# Reshaping a minibinder against TrmO

The starting design was a 64-residue minibinder with two helices, set against a loop-rich surface of TrmO, a tRNA (N6-threonylcarbamoyladenosine(37)-N6)-methyltransferase from Chloroflexota. All structures and binding outcomes here are computed predictions, not laboratory measurements.

Target sequence, possibly one domain of the protein: MTFKSQAVTLHPIGRVEREEGGRGLSPENLSARPARILLDPSLTDGLMGLETGSDIVVLYHLHLSTGYELHVHPRGDPDRPLRGVFATRSPRRPNPIGMTTARIRRIEGNALEVVGLDALDGSPVLDVKPHSSFFDSPYTG

Starting binder: GRLMSLKELEEAIEHLLEEAQKDGHKYLVKKAQELLDELKKYGEEKRKEIQIKAEQAIQEFFMD

Predicted starting complex, target first:
């Protein structure tokens, strides 16, 4: 079975914006410093029910990734053993979708200020949904 | 994303280099060193190009 003739179209709902604090291009700075998720203003009403302190799962486009491999070295490190791309979070995957749980610090209009988001400035945001321990934790038993 | 100033970009790449060294990530150490050298040599001329390369390296470094 092949799916290569079927496309699924997704439209970004917004983008990640980082100010001066996002200038640290390091894992520590991206996650630790606030970022803004700026939504299309037409989608603002979709934020009803989200609050400061809410945890959300952010799905975003790893927009700088081009191409993919089925076997990758995790973190791009040749000293790490090859793994199948679906056993990693490598951006060099068939659909370069990033997924991170972040915490809302402030909501202003169509903007969410969050911490814990590892997306680069300018990353297109595909979706936001609430974190749920029930849905996001593996079945244990 | 927004273009960083030369000072910001240099500091970001230096921090990337430090984290790569602590992690023992030899390939990323080499890449970060090359980007830092390129930034010092070409400055404003290649600032945007160097920033994109640094961002790509960081994006892959995050992805376990």
């Amino acid at each position: 079975m092949t799916f290569k003739s079927q496309a699924v179209t997704l439209h970004p709902i917004g983008r990640v914006e980082r100010e001066e604090g996002g200038r640290g291009l390091s894992p520590e700075n991206l996650s630790a410093r606030p970022a803004r998720i700026l939504l299309d203003p037409s989608l603002t009403d979709g934020l009803m029910g989200l609050e400061t302190g809410s945890d959300i799962v952010v799905l975003y486009h790893l927009h700088l990734s081009t191409g993919y491999e089925l076997h990758v070295h995790p973190r791009g490190d040749p000293d790490r053993p090859l793994r199948g791309v679906f056993a990693t979070r490598s951006p060099r995957r068939p659909n370069p979708i990033g997924m991170t749980t972040a915490r809302i610090r402030r909501i202003e209009g169509n903007a969410l200020e969050v911490v814990g988001l590892d997306a680069l400035d300018g990353s297109p945001v595909l979706d936001v949904k609430p974190h749920s321990s029930f849905f996001d934790s593996p079945y244990t038993g | 994303g927004r273009l960083m100033s030369l000072k910001e970009l240099e500091e970001a790449i230096e921090h990337l280099l430090e984290e790569a060294q602590k992690d023992g990530h030899k390939y990323l150490v080499k890449k970060a060193q090359e980007l830092l050298d390129e930034l010092k040599k070409y400055g404003e001329e290649k600032r945007k190009e160097i920033q994109i390369k640094a961002e790509q390296a960081i994006q892959e470094f995050f992805m376990d």

The binder's N-terminal loop and first helix lay against the target around L25. Its second helix covered the target's L25, L62, L64, P91 and L120, while its central turn and C-terminal tail met around the target's R75. Each trial modified the best design so far, called the template.

## Trial 1: Q59L

The binder's Q59, in the second helix, rested against target residues L62, P91 and L120. Replacing it with leucine left predicted binding essentially unchanged. Leucine kept the target's P91 and L120 and exchanged L62 for L64, apparently an even trade. The template retained glutamine.

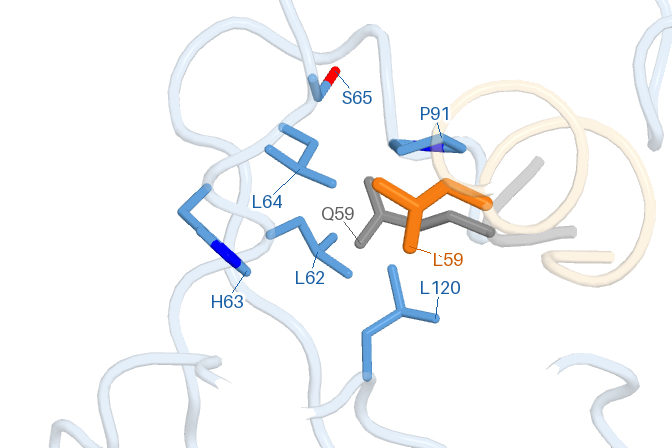
Q59L, with the old side chain gray, the new one orange, and target residues including L62, L64, P91 and L120 blue. Only one of the repeated predictions is pictured each time, with dashes for its possible hydrogen bonds; the text counts only contacts that most of the models share.

## Trial 2: F61H/D64Y

The binder's F61 touched the target's P27 and R75, and its terminal D64 formed salt bridges with target R75 and R80. The pair of replacements was predicted to be tolerated, but was not kept. Histidine hydrogen-bonded to the target's R75 backbone and touched G76, while tyrosine lay against target R89. These contacts may have offset the lost bridges.

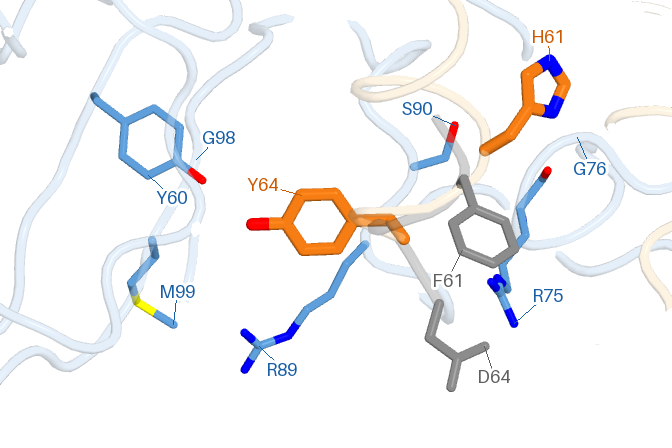
F61H/D64Y beside target R75, G76 and R89.

## Trial 3: L9Y/E60W

In the binder's first helix, L9 had no consistent target contact; in its second, E60 touched the target's G76 and P91. Predicted affinity decreased, and the template stood. The complex could not be modelled reliably, so contacts offer no explanation. Either bulky ring might have crowded its surroundings.

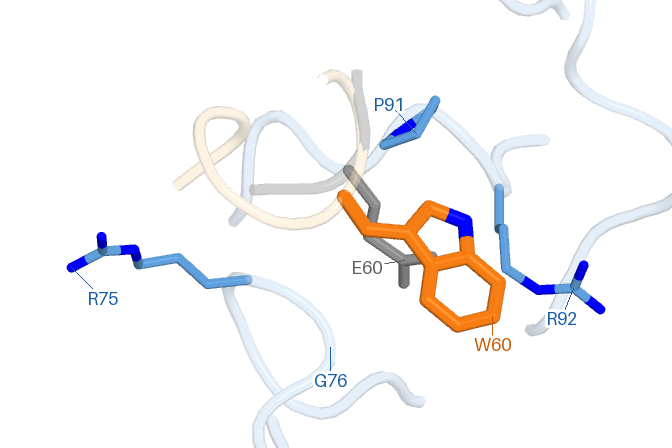
E60W near target R75, G76, P91 and R92.

## Trial 4: E60I

Isoleucine alone replaced the binder's E60, beside target G76 and P91. Predicted affinity held steady, and glutamate stayed. Isoleucine leaned on target R75, and binder E19 reached target S26, but binder Q59 lost the target's L62 and P91. Packing seems to have been redistributed without net benefit.

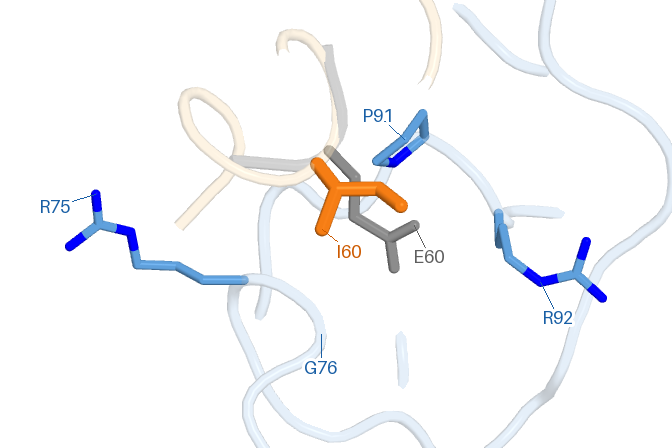
E60I with target R75, G76, P91 and R92.

## Trial 5: G1Y/M4Y

At the binder's N-terminus, G1 grazed target D121 and G122, and M4 lay on target G22 and L25. With tyrosine at both positions, predicted binding was about the same, so neither was adopted. Binder Y1 only brushed target D121, while Y4 covered target G21 and L25, probably doing much the same job as methionine.

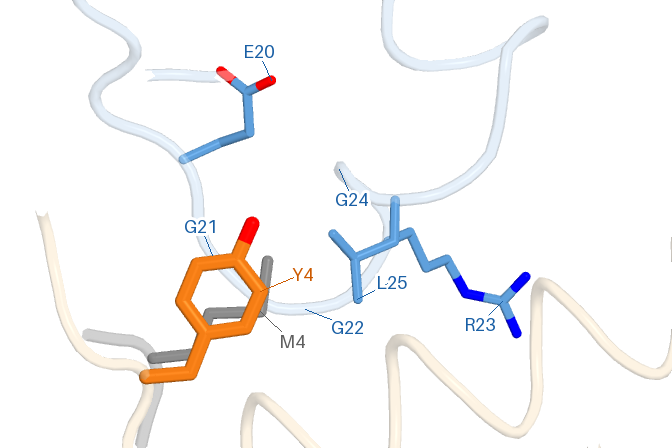
M4Y against the target loop from E20 to L25.

## Trial 6: E8M/E19D

Along the binder's first helix, E8 skimmed target E20 and R23, and E19 sat near the similarly charged target E28. Predicted affinity hardly moved, leaving the template as it was. Methionine settled against target E20 and R23, and aspartate hydrogen-bonded to target S26. However, the like charges remained close, and binder Q59 and E60 lost target P91, perhaps cancelling the gains.

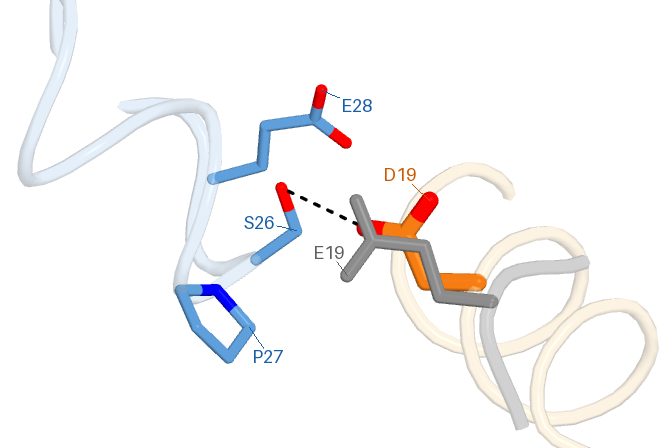
E19D next to target S26, P27 and E28.

## Trial 7: H25R/Q59V

H25, in the binder's turn, hydrogen-bonded to the target's R75 backbone and touched its D77. Binder Q59 met target L62, P91 and L120. Predicted binding was reduced, and both replacements were dropped. No dependable bound structure emerged. Arginine might be repelled by target R75, and valine is a poor helix former, but neither can be singled out.

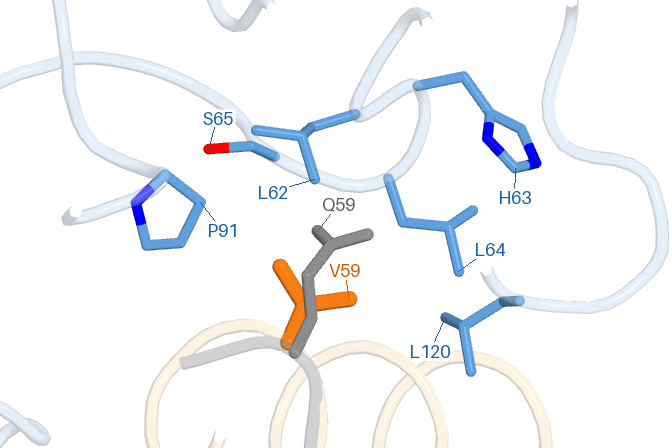
Q59V among target L62, L64, P91 and L120.

## Trial 8: E60Q

This replacement neutralized the binder's E60, which touched target G76 and P91. It was predicted to be tolerated, without displacing the template. Glutamine kept only target G76, and binder D64 lost its bridge to target R80. Together with the isoleucine result, this suggests that position 60 did not need a negative charge.

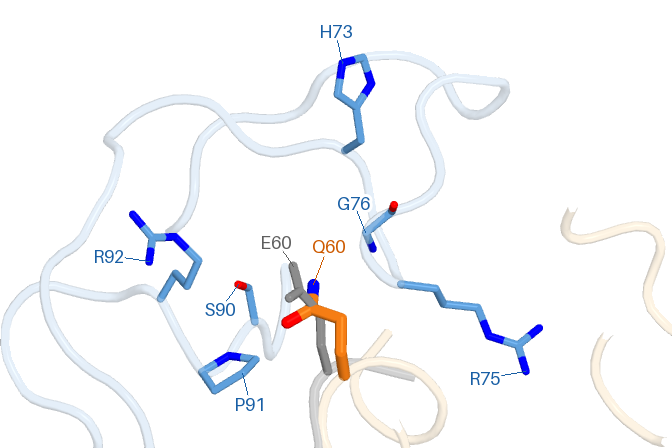
E60Q near target R75, G76 and P91.

## Trial 9: H25N/M63W

The binder's H25 and M63 both hydrogen-bonded to the target's R75 backbone. H25 also touched target D77, while M63, in the tail, lay along target R89, S90 and P91. Predicted affinity rose, and the pair entered the template.

Asparagine preserved histidine's contacts. Tryptophan gave up the backbone bond and met target R89, P91 and D118. Elsewhere, salt bridges formed from binder E18 to target R23 and from binder D23 to target R80, which left binder D64. Better charge pairing may have helped, although neither replacement can take sole credit.

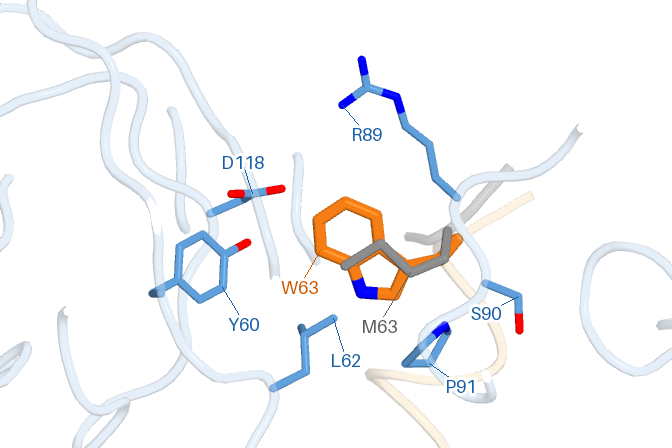
M63W beside target R89, P91 and D118.

## Trial 10: R2G

Near the binder's N-terminus, R2 hydrogen-bonded to the target's E19 backbone and, through its own backbone, to target D121. With glycine there, predicted affinity fell sharply, so arginine stayed. The binder could no longer be placed with confidence. Removing the side chain and loosening the backbone probably released an important anchor.

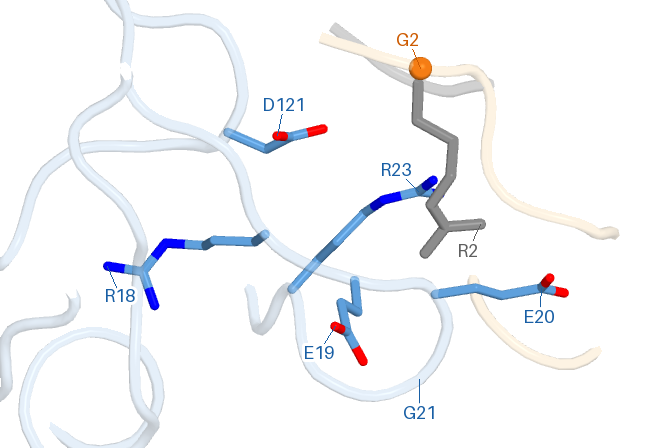
R2G with target R18, E19 and D121.

## Trial 11: H15D/Q56V

H15, in the binder's first helix, rested on target R23. Q56, in its second, touched target L64 and hydrogen-bonded to that residue's backbone. The combination was predicted to be damaging and was set aside.

Aspartate found hydrogen bonds to target S26 and N29, but valine lost the bond to L64. The bridge from binder E18 to target R23 also broke, and binder E19 approached the negative target E28. These costs may have outweighed the new bonds.

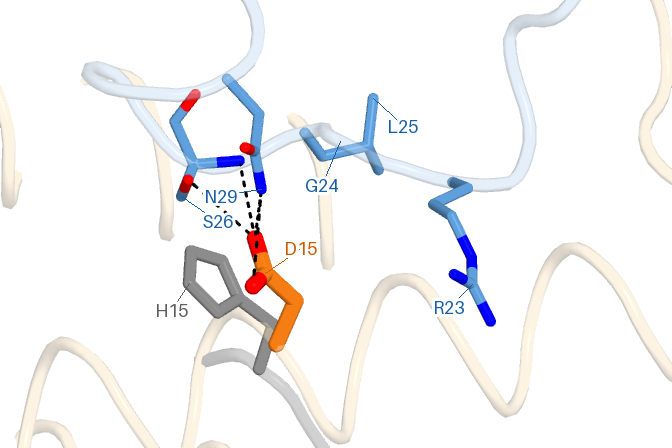
H15D near target R23, S26 and N29.

## Trial 12: E55L

The binder's E55, in the second helix, lay against the target's L64 in this template. Leucine improved predicted binding and was carried forward. It touched both L64 and L120 of the target. The likely reason is that a nonpolar side chain suits these leucines and avoids the cost of stripping water from a carboxylate.

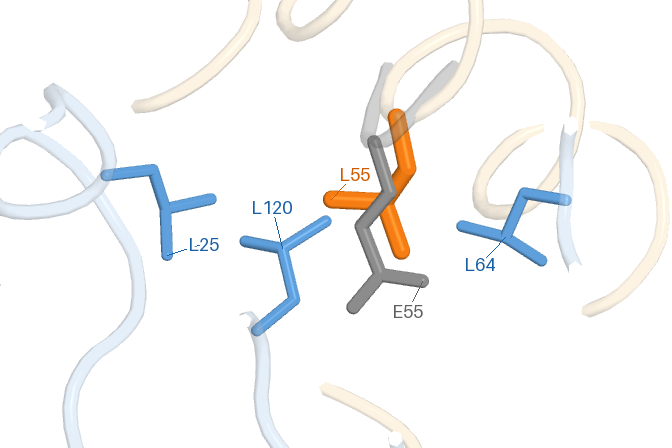
E55L among target L25, L64 and L120.

## Trial 13: E18L/F62D

Binder E18 formed a salt bridge with target R23, while F62, ending the second helix, rested on target S26 and P27. Predicted affinity decreased, and neither replacement was retained. Leucine found no lasting partner, and aspartate sat elsewhere, by target P74, R75 and S90. Binder L55 also lost target L64. Losing the bridge, the aromatic packing or both could account for the decline.

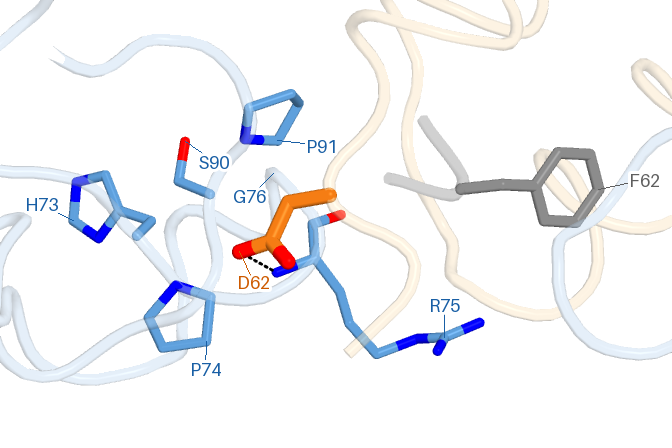
F62D near target P74, R75 and S90, with the old binder overlaid on the new pose.

## Trial 14: W63M

The binder's W63 now touched target S26, P27, L30, D118 and L120, and hydrogen-bonded to D118. Restoring methionine increased predicted affinity, giving a new template that still carried N25 and L55. Methionine touched only target L62, so the contacts do not readily explain the gain. A smaller, flexible side chain may have let the tail settle with less strain.

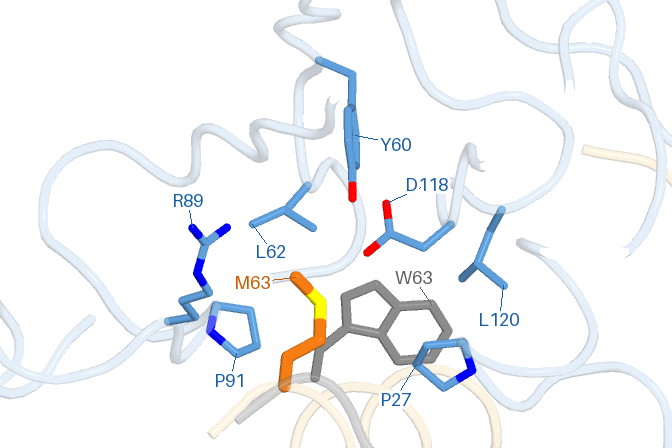
W63M with target P27, L62, D118 and L120.

## Trial 15: L28M/D64T

L28, early in the binder's second helix, just grazed target R75. Binder D64 touched target P74 and R75, formed a salt bridge with R75, and shared a backbone hydrogen bond with target R89. The replacements were predicted to be advantageous, and both were kept.

Methionine still only grazed target R75, while threonine held the R75 contact and the R89 bond without the bridge. No new contact explains the result, but the terminal salt bridge was apparently dispensable.

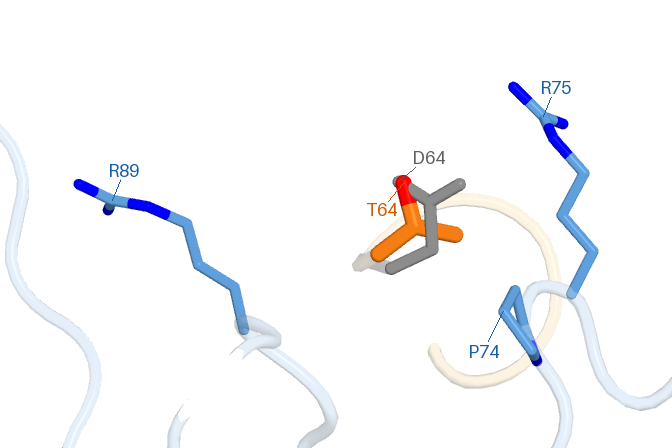
D64T beside target P74, R75 and R89.

## Trial 16: M63K/T64D

In the binder's tail, M63 touched target L62 and P91, and T64 met target R75 and bonded to the R89 backbone. Predicted binding was reduced, so the template stood. Lysine hydrogen-bonded to target Y60 and bridged to D118; aspartate regained the target R75 bridge but lost the R89 bond. The ion pairs may not have repaid that loss and the cost of partly burying charges.

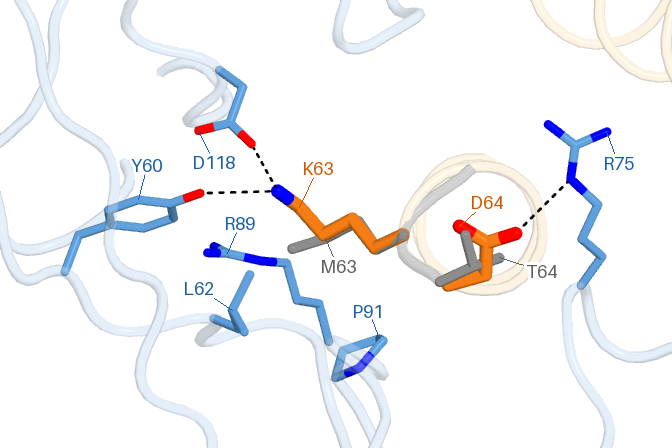
M63K/T64D among target Y60, L62, R75, R89 and D118.

## Trial 17: G1K/N25M

Binder G1 lightly touched target D121 and G122, while binder N25 hydrogen-bonded to the target's R75 backbone and rested on D77. Predicted affinity fell steeply, and the pair was discarded.

Lysine merely brushed target G122. Methionine touched target R75 and D77 without the hydrogen bond. Binder R2 traded its bonds to target E19 and D121 for one to E20, and binder D23 lost its bridge to target R80. Disturbance at the N-terminus, the turn or both probably caused the fall.

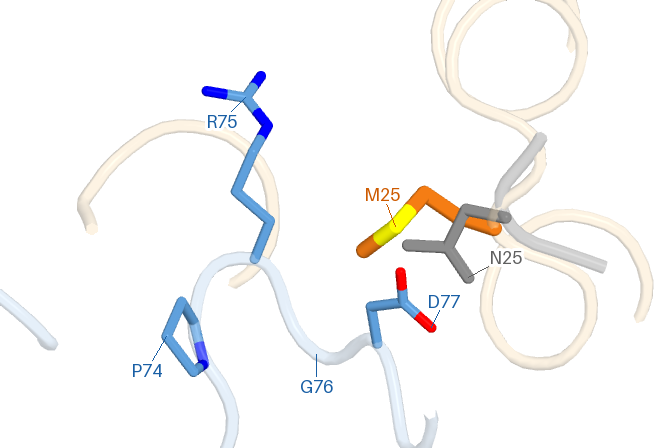
N25M beside the target loop from P74 to D77.

## The final design: H25N/L28M/E55L/D64T

The best design came from trial 15, and its predicted binding was greatly improved over the start, with a confidently modelled interface.

Final binder: GRLMSLKELEEAIEHLLEEAQKDGNKYMVKKAQELLDELKKYGEEKRKEIQIKALQAIQEFFMT

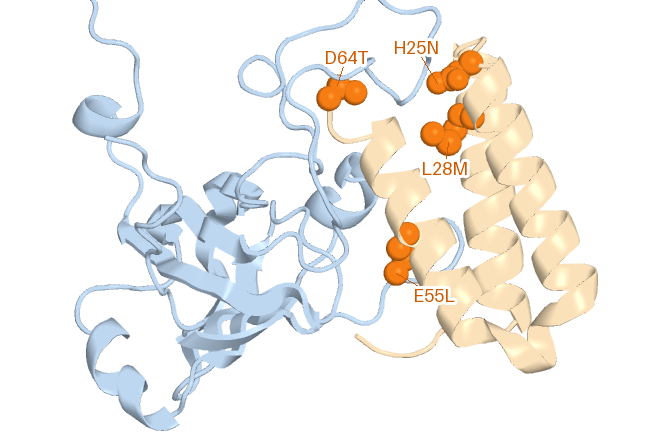
The final complex, with the target pale blue, the binder pale orange, and side chains changed by H25N/L28M/E55L/D64T as orange spheres.

## What this target wants from a binder

The predictions favor a nonpolar centre held between polar anchors. The clearest preferences, each from a single replacement, are leucine over glutamate at binder position 55, against target L64 and L120; methionine over tryptophan at 63, against target L62 and P91; and arginine over glycine at 2, bonding to target E19 and D121.

Paired replacements give less certain support to a compact hydrogen-bonding residue such as asparagine at binder position 25, facing the target's R75 backbone. They also favor binder H15 and E18 at target R23, binder Q56 at the target's L64 backbone, binder F62 over target S26 and P27, and binder M28 together with an uncharged T64. Binder positions 4, 59, 60 and 61 appear more permissive.

The predictions argue against stripping the anchors of their hydrogen bonds, placing charges on the nonpolar centre, or choosing a side chain merely because it touches more of the target.